A proline sits in a loop on the surface of our target, a DUF4365 domain-containing protein from Cyanophyceae, with a glutamate and several aromatic residues nearby. Facing it are helices 1 and 3 of a 77-residue minibinder. Every structure and binding outcome here comes from computation, and none has been measured in an assay.

Target sequence: MMKQDMKHFIAQRAENLAVVYLSRSHNLAIEHMRADYGLDLLVTILRDNLPTGRVFGVQVQAQEGLLQDTPVEIAFHLSPQERSYLKELPFPVCALLFTMDNDMGYGKWLRYPTANQTNPYSLAQSSWRCLDELPIEQMLKEVNAWYDQKSLPAVQLENS

Starting binder: MSRREEAEEGLRAFREYMRSQFEENLERLREKRRRRGGSEDDEELIRSLREAGEILFEMGPKGMVLAFLILAKAAAQ

Co-folded model of the target and the binder:
């Protein structure tokens, strides 16, 4: 196995771990994206096994060792080109980082959902969360809450 | 409303949202290119991106996402 093939193997393994985590929900359809666009997976949200149309993107990275001396935010890296692509996307994007020595996963919103934010263009300032402590249903709830605000007609609160 | 009707309504709302966002992003790219002097190549690019977006949007959610990724790549140049 060539060195370049080994890097491909490690990246593929991290994507597989991401799919395992995401597939804990029966309400998601997961597709692999082509390279060169900054998204590794596209997730479509289902309702009663029917597509809702709602999506979010996933950027997956792997770290070969444990995060012993490197905080997660330092270990995860986006190129300037990838940051530029994210700014143009009208849908949520999360990052998933996996440490290959122990298969621990960590997640963060790179674009949109913060439960406390009403500004749809704000880059989320969320901290990294350990996936063992983050049920996938919580991420789904966060995505759906974000879309609910986009899909609702003008709020009738004190418009009256 | 049945479960199928709710899903169809959600998909329609999602499509409308995504199309409006695509047009906003495309117009923003046009303005950016115009401010840099503009050219016939820029207008051809905008036309090509709009045409590609129309085709891609017909393919469903993955097509819509690809349209945005292609537009984002063009905007980064």
């Amino acid at each position: 196995m060539m060195k370049q093939d080994m890097k491909h193997f490690i990246a593929q393994r991290a994507e597989n771990l991401a799919v395992v985590y995401l597939s804990r929900s029966h309400n998601l359809a997961i597709e692999h994206m082509r390279a060169d666009y900054g998204l590794d997976l596209l997730v479509t949200i289902l309702r009663d096994n029917l597509p809702t149309g709602r999506v979010f993107g996933v950027q997956v990275q792997a770290q070969e060792g444990l995060l012993q001396d490197t905080p997660v935010e330092i270990a995860f890296h986006l190129s300037p080109q990838e940051r530029s692509y994210l700014k143009e996307l009208p849908f949520p994007v999360c990052a998933l980082l996996f440490t290959m020595d122990n298969d621990m996963g960590y997640g963060k919103w790179l674009r949109y959902p913060t439960a406390n934010q009403t500004n749809p263009y704000s880059l989320a300032q969320s901290s990294w969360r350990c996936l063992d402590e983050l049920p996938i249903e919580q991420m789904l709830k966060e995505v759906n809450a974000w879309y609910d605000q986009k899909s609702l007609p003008a709020v009738q609160l004190e418009n009256s | 409303m049945s479960r199928r009707e709710e899903a169809e309504e959600g998909l329609r709302a999602f499509r409308e949202y995504m199309r409006s966002q695509f047009e906003e992003n495309l117009e923003r790219l046009r303005e950016k290119r115009r401010r840099r002097g503009g050219s016939e190549d820029d207008e051809e690019l905008i036309r090509s991106l709009r045409e590609a977006g129309e085709i891609l949007f017909e393919m469903g959610p993955k097509g819509m996402v690809l349209a945005f990724l292609i537009l984002a790549k063009a905007a980064a140049q």

Each candidate mutates the parent sequence, meaning the best binder so far, and is compared with it.

Problem: Would R to Y at position 3, with Y to Q at position 17, count as affinity maturation?

Solution: No, predicted affinity erodes. Both sit in helix 1. The new Y3 still touches the target's D48 but cannot keep arginine's salt bridge. Q17 gives up tyrosine's hydrogen bond to the backbone of target P90 and only grazes K150 and S151. Either loss could be responsible.

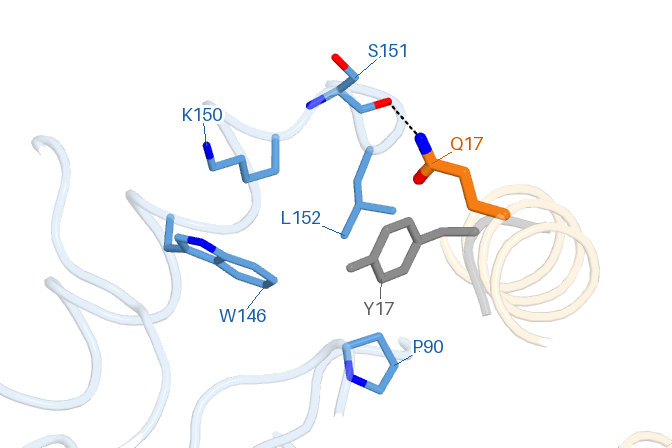
Y to Q at position 17 near target P90, K150 and S151, with the old side chain gray, the new one orange and target residues blue. Here and below, any dashes link polar atoms that lie close in one sampled model; the discussion ignores those that don't recur across predictions.

Problem: Do L to V at position 11 and P to N at position 61 strengthen binding?

Solution: No, modelled binding stays about the same. The shorter V11 still reaches the target's T52. In helix 3, N61 adds a hydrogen bond to target T44, while the binder's K62 loses touch with L42. With no net gain, the parent sequence stays.

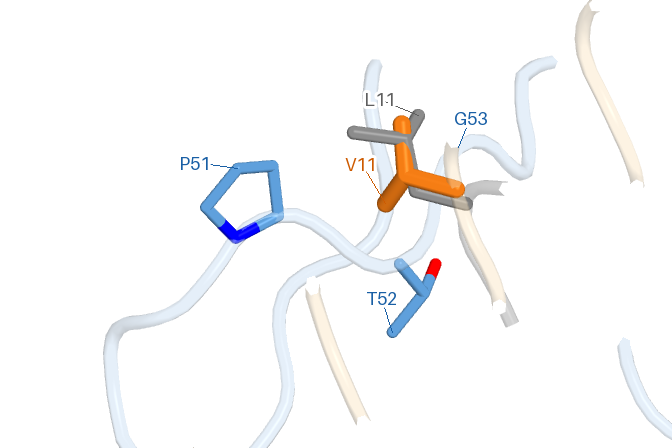
L to V at position 11, beside target P51, T52 and G53.

Problem: With A to L at position 75, does the binder hold on as well as before?

Solution: Yes, and even better, the prediction says. Alanine, near the end of helix 3, has no steady partner, whereas leucine rests against the target's E88. Glutamate has a nonpolar stem beneath its charge, and covering it plausibly helps. The binder's M18 also picks up target F91. This candidate becomes the parent sequence.

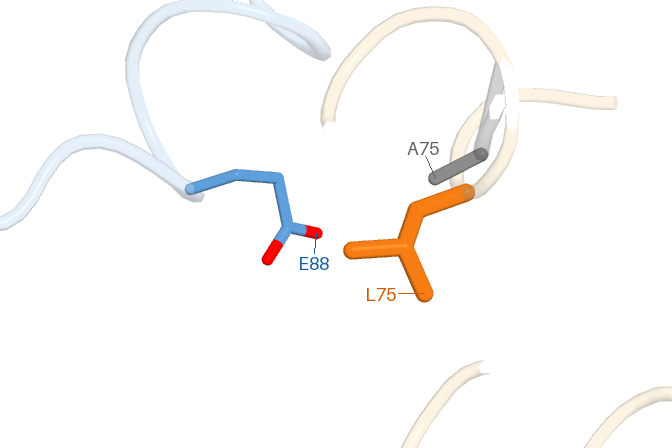
A to L at position 75, next to target E88.

Problem: Suppose we introduce V to A at position 65 and F to A at position 68. What happens to binding?

Solution: It is predicted to improve. Though smaller, both helix 3 residues keep their target partners: L42 and F91 for A65, P90 for A68. Elsewhere, the binder's L11 gains a backbone hydrogen bond with target T52, and its P61 meets G53, though a few other contacts go. Less bulk may let the helices settle more comfortably. Both mutations carry forward, with no way to divide the credit.

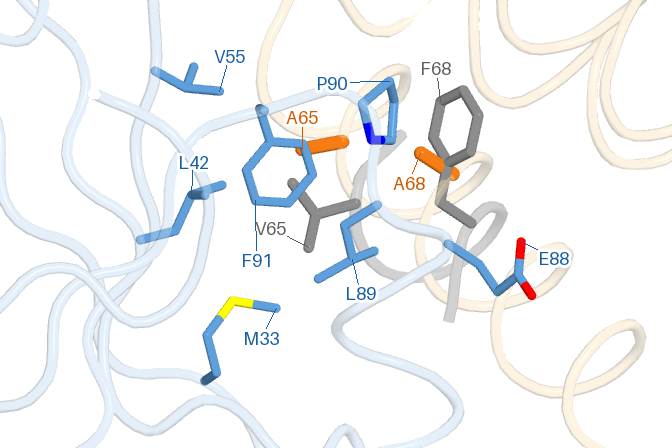
V to A at position 65 and F to A at position 68, with target L42, P90 and F91.

Problem: Does R to I at position 28 favour binding or disfavour it?

Solution: It strongly disfavours predicted binding. From helix 1, R28 forms a salt bridge with the target's E88 and leans on Y121. Isoleucine, short and uncharged, has no steady contact with either. As the only mutation here, it suggests that arginine's reach and charge matter.

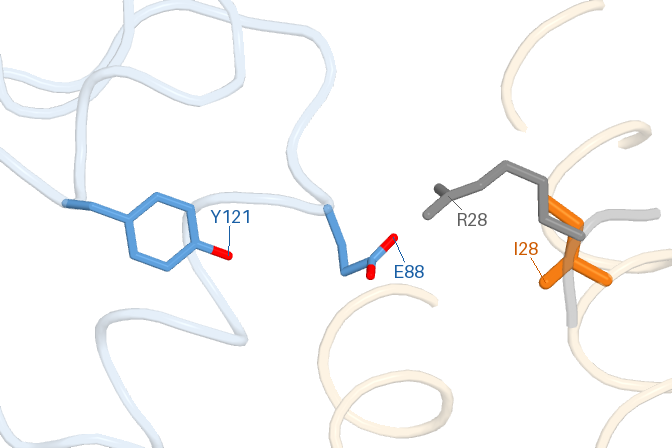
R to I at position 28, with target E88 and Y121.

Problem: Would F to L at position 14 plus L to Y at position 69 mature affinity?

Solution: No, computed affinity falls sharply. The ring of F14 lies across the target's G53, R54, V55 and Y147, and leucine retains only G53. On helix 3, Y69 hydrogen-bonds to the backbone of target Y37 but loses leucine's contact with L39. The shrunken footprint at 14 is a plausible cause, though 69 may contribute.

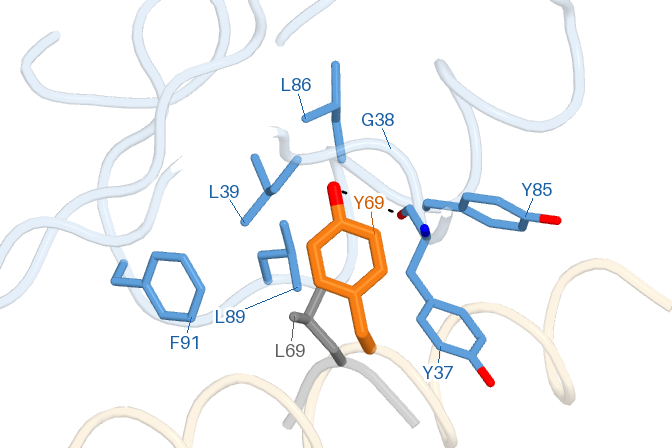
L to Y at position 69, among target Y37, L39, Y85 and L89.

Problem: Do R to I at position 3 and L to R at position 69 make binding stronger?

Solution: No, it is predicted to be far weaker. The candidate has no reliable docked arrangement, so we can reason only from the parent sequence. Isoleucine cannot form the salt bridge to target D48, and arginine brings a charge to where leucine nestles among the target's Y37, L39 and L89.

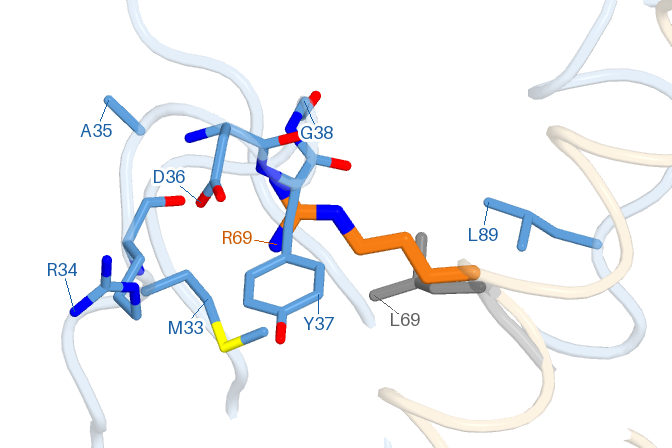
L to R at position 69, laid onto the parent's pose near target Y37 and L89.

Problem: Does a variant with F to Y at position 14 and A to E at position 65 still grip the target as well?

Solution: No, its predicted hold is much poorer, and its placement is too uncertain to read contacts from. Glutamate would put a charge against the target's nonpolar L42 and F91, probably at a cost. Tyrosine adds a hydroxyl to a ring already surrounded by target residues, but we cannot separate the two effects.

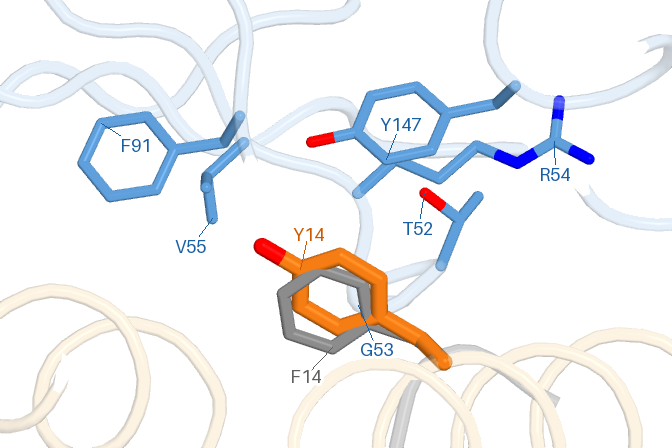
F to Y at position 14, laid onto the parent's pose by target G53, R54, V55 and Y147.

Problem: Suppose R to S at position 3 arrives with P to H at position 61. How does binding respond?

Solution: It is expected to weaken greatly, with no trustworthy bound structure. Serine cannot replace arginine's charge pairing with target D48, and histidine may crowd the target's G53, which proline touches. The earlier asparagine at 61 was tolerated, albeit in a different parent sequence, so proline itself may not be essential.

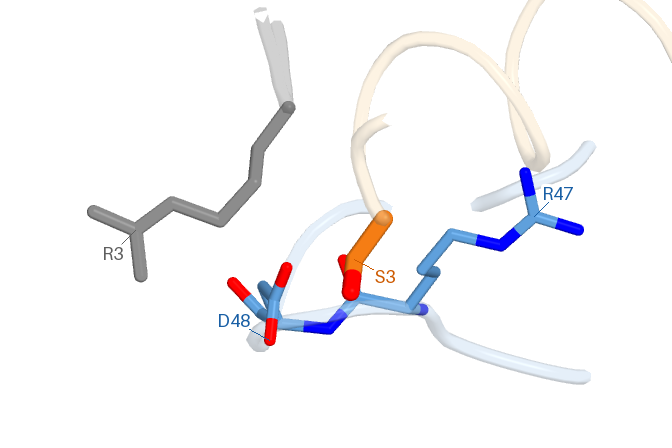
R to S at position 3, laid onto the parent's pose near target R47 and D48.

Problem: Do G to A at position 10 and I to K at position 70 help or hinder binding?

Solution: They help, according to the prediction. Glycine hardly reaches the target's T52, whereas alanine's methyl group sits against it, and alanine generally stabilises helices too. K70 largely gives up isoleucine's contact with target Y37. Meanwhile, the binder's Y17 gains target W146 and its L69 gains F91. A10 is the easier gain to rationalise, but neither mutation is tried alone. Both enter the parent sequence.

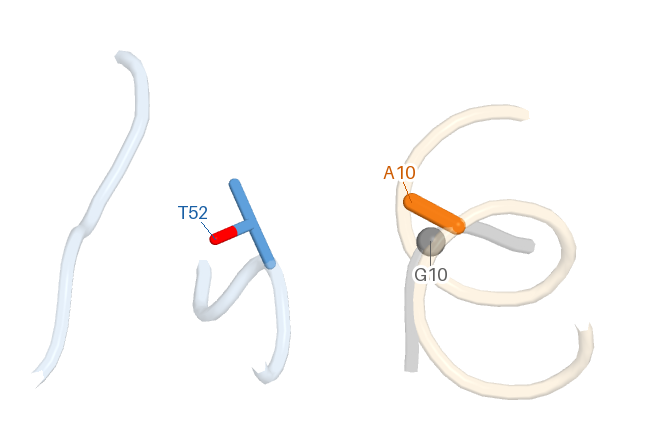
G to A at position 10, beside target T52.

Problem: Are F to H at position 14 and A to S at position 68 affinity-maturing changes?

Solution: No, modelled affinity drops steeply. H14 hydrogen-bonds to the backbone of target G53 and keeps R54 and Y147, but loses V55. S68 still touches the target's P90. Both mutations make nonpolar contacts more polar, and the new hydrogen bond may not repay the cost of shedding water.

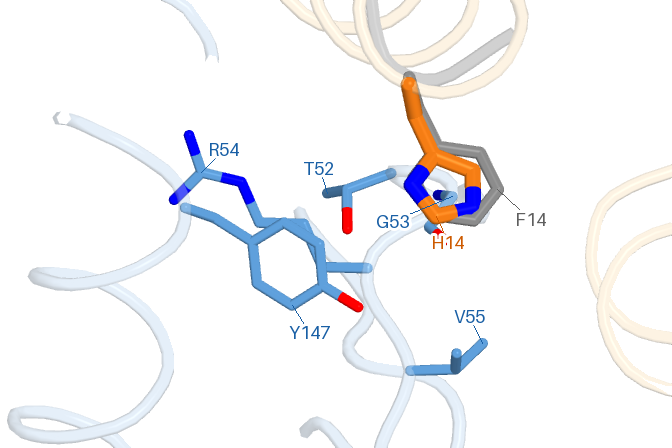
F to H at position 14, with target G53, R54, V55 and Y147.

Problem: Does L to F at position 66 strengthen binding?

Solution: No, predicted binding barely moves. This helix 3 position swaps the target's Y37 for M33, apparently trading one hydrophobic contact for a comparable one. We keep leucine.

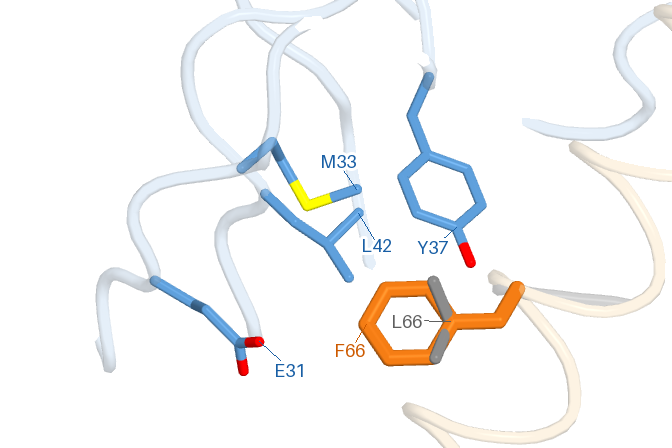
L to F at position 66, with target M33 and Y37.

Problem: After Y to L at position 17, does the binder hang on as well as before?

Solution: No, far less well in the model. Y17 hydrogen-bonds to the backbone of target P90 and lies against P90, W146 and K150. Leucine keeps only K150. With no second mutation involved, this points to tyrosine's ring, its hydroxyl or both.

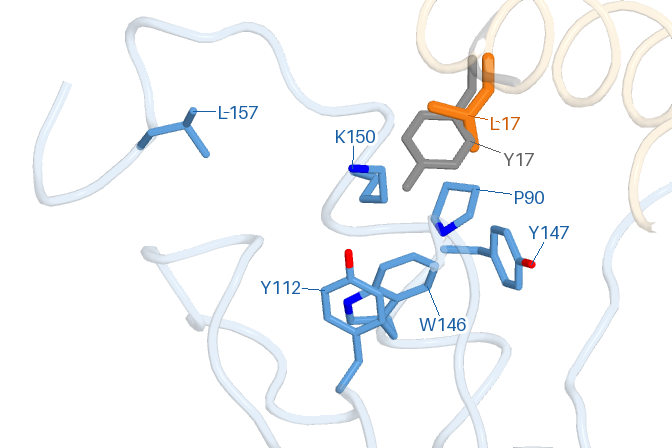
Y to L at position 17, among target P90, W146 and K150.

Problem: Suppose we try Y to M at position 17 with A to I at position 76. What becomes of binding?

Solution: It is predicted to weaken markedly. Methionine, like leucine, retains only the target's K150 and loses the hydrogen bond. At the end of helix 3, I76 touches target S84 and Y85 just as alanine does. Losing tyrosine may be explanation enough.

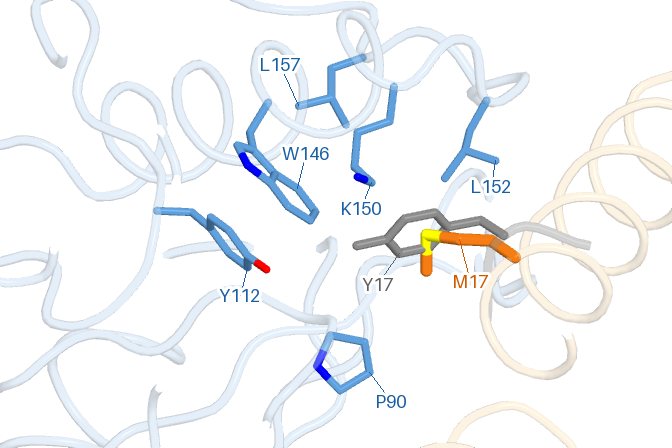
Y to M at position 17, near target P90, W146 and K150.

Problem: Do Y to A at position 17 and L to I at position 66 favour binding or disfavour it?

Solution: They heavily disfavour computed binding. A17 loses all of tyrosine's partners and touches the target's L152 instead, while the binder's M18 slips off P90. I66 preserves the contact with target Y37, so suspicion again falls on position 17.

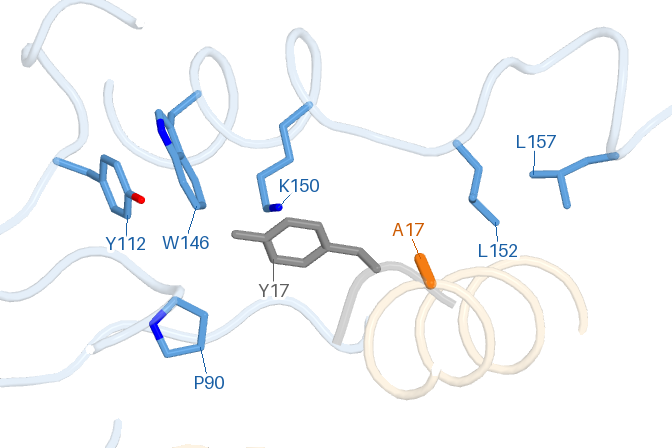
Y to A at position 17, with target P90, W146, K150 and L152.

Problem: Would Q to S at position 21 mature affinity?

Solution: No, predicted affinity stays flat. Glutamine, in helix 1, rests on the target's P90, and serine only brushes it. That contact seems to contribute little, and the parent sequence is unchanged.

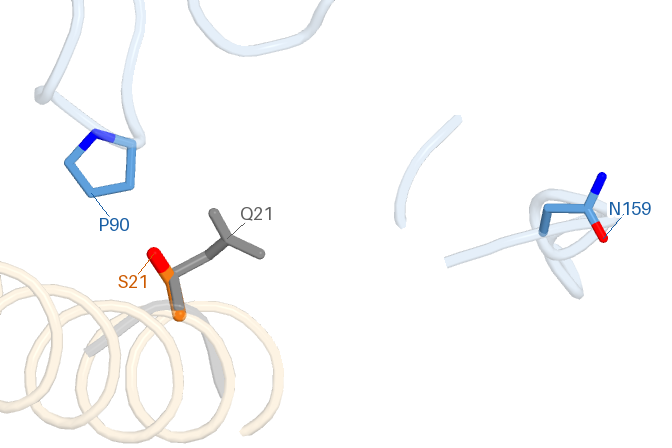
Q to S at position 21, near target P90.

Problem: Do A to I at position 72 and L to D at position 75 tighten binding?

Solution: No, predicted binding is much weaker, and no dependable complex emerges. In the parent sequence, A72 fits among the target's Y85, E88 and L89, where branched isoleucine may lack room. Aspartate at 75 would place a negative charge beside target E88. Either could disrupt the interface.

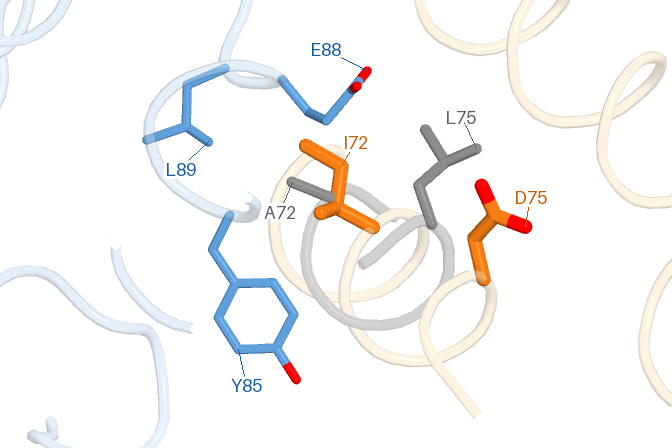
A to I at position 72 and L to D at position 75, with target Y85, E88 and L89.

The best design overall carries G to A at position 10, V to A at 65, F to A at 68, I to K at 70 and A to L at 75. It is predicted to bind far better than the starting binder, with a confidently modelled interface.

Final binder: MSRREEAEEALRAFREYMRSQFEENLERLREKRRRRGGSEDDEELIRSLREAGEILFEMGPKGMALAALKLAKALAQ

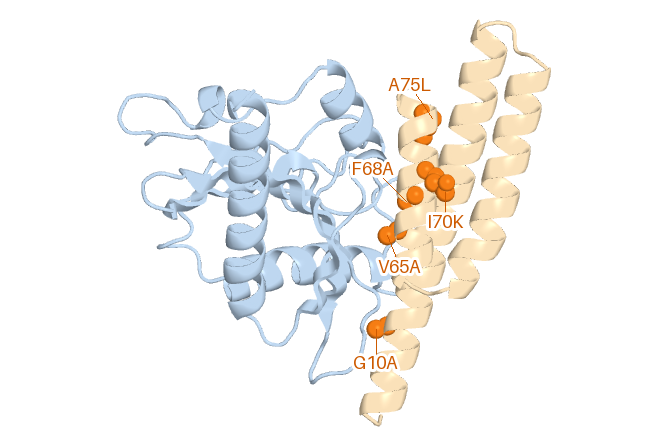
The final complex, with the target pale blue, the binder pale orange and side chains that differ from the start as orange spheres.

So what does this target want? On helix 1, the predictions favour tyrosine at 17 to hydrogen-bond with the target's P90 backbone, and arginine at 28 to pair with E88. Single mutations support both. They also favour keeping F14 across target G53 to V55 and R3 beside D48, though these are only changed alongside other positions. Alanine at 10, against target T52, belongs to a favoured pair.

On helix 3, the predictions favour small nonpolar residues at 65, 68 and 72, leucine at 69 among the target's Y37, L39 and L89, and leucine at 75 against E88. Binder positions 11, 21 and 66 appear more forgiving. The changes to avoid, on these predictions, are removing the anchoring rings and arginines, putting charge into nonpolar contacts, adding bulk at 72 and placing an acid next to the target's E88.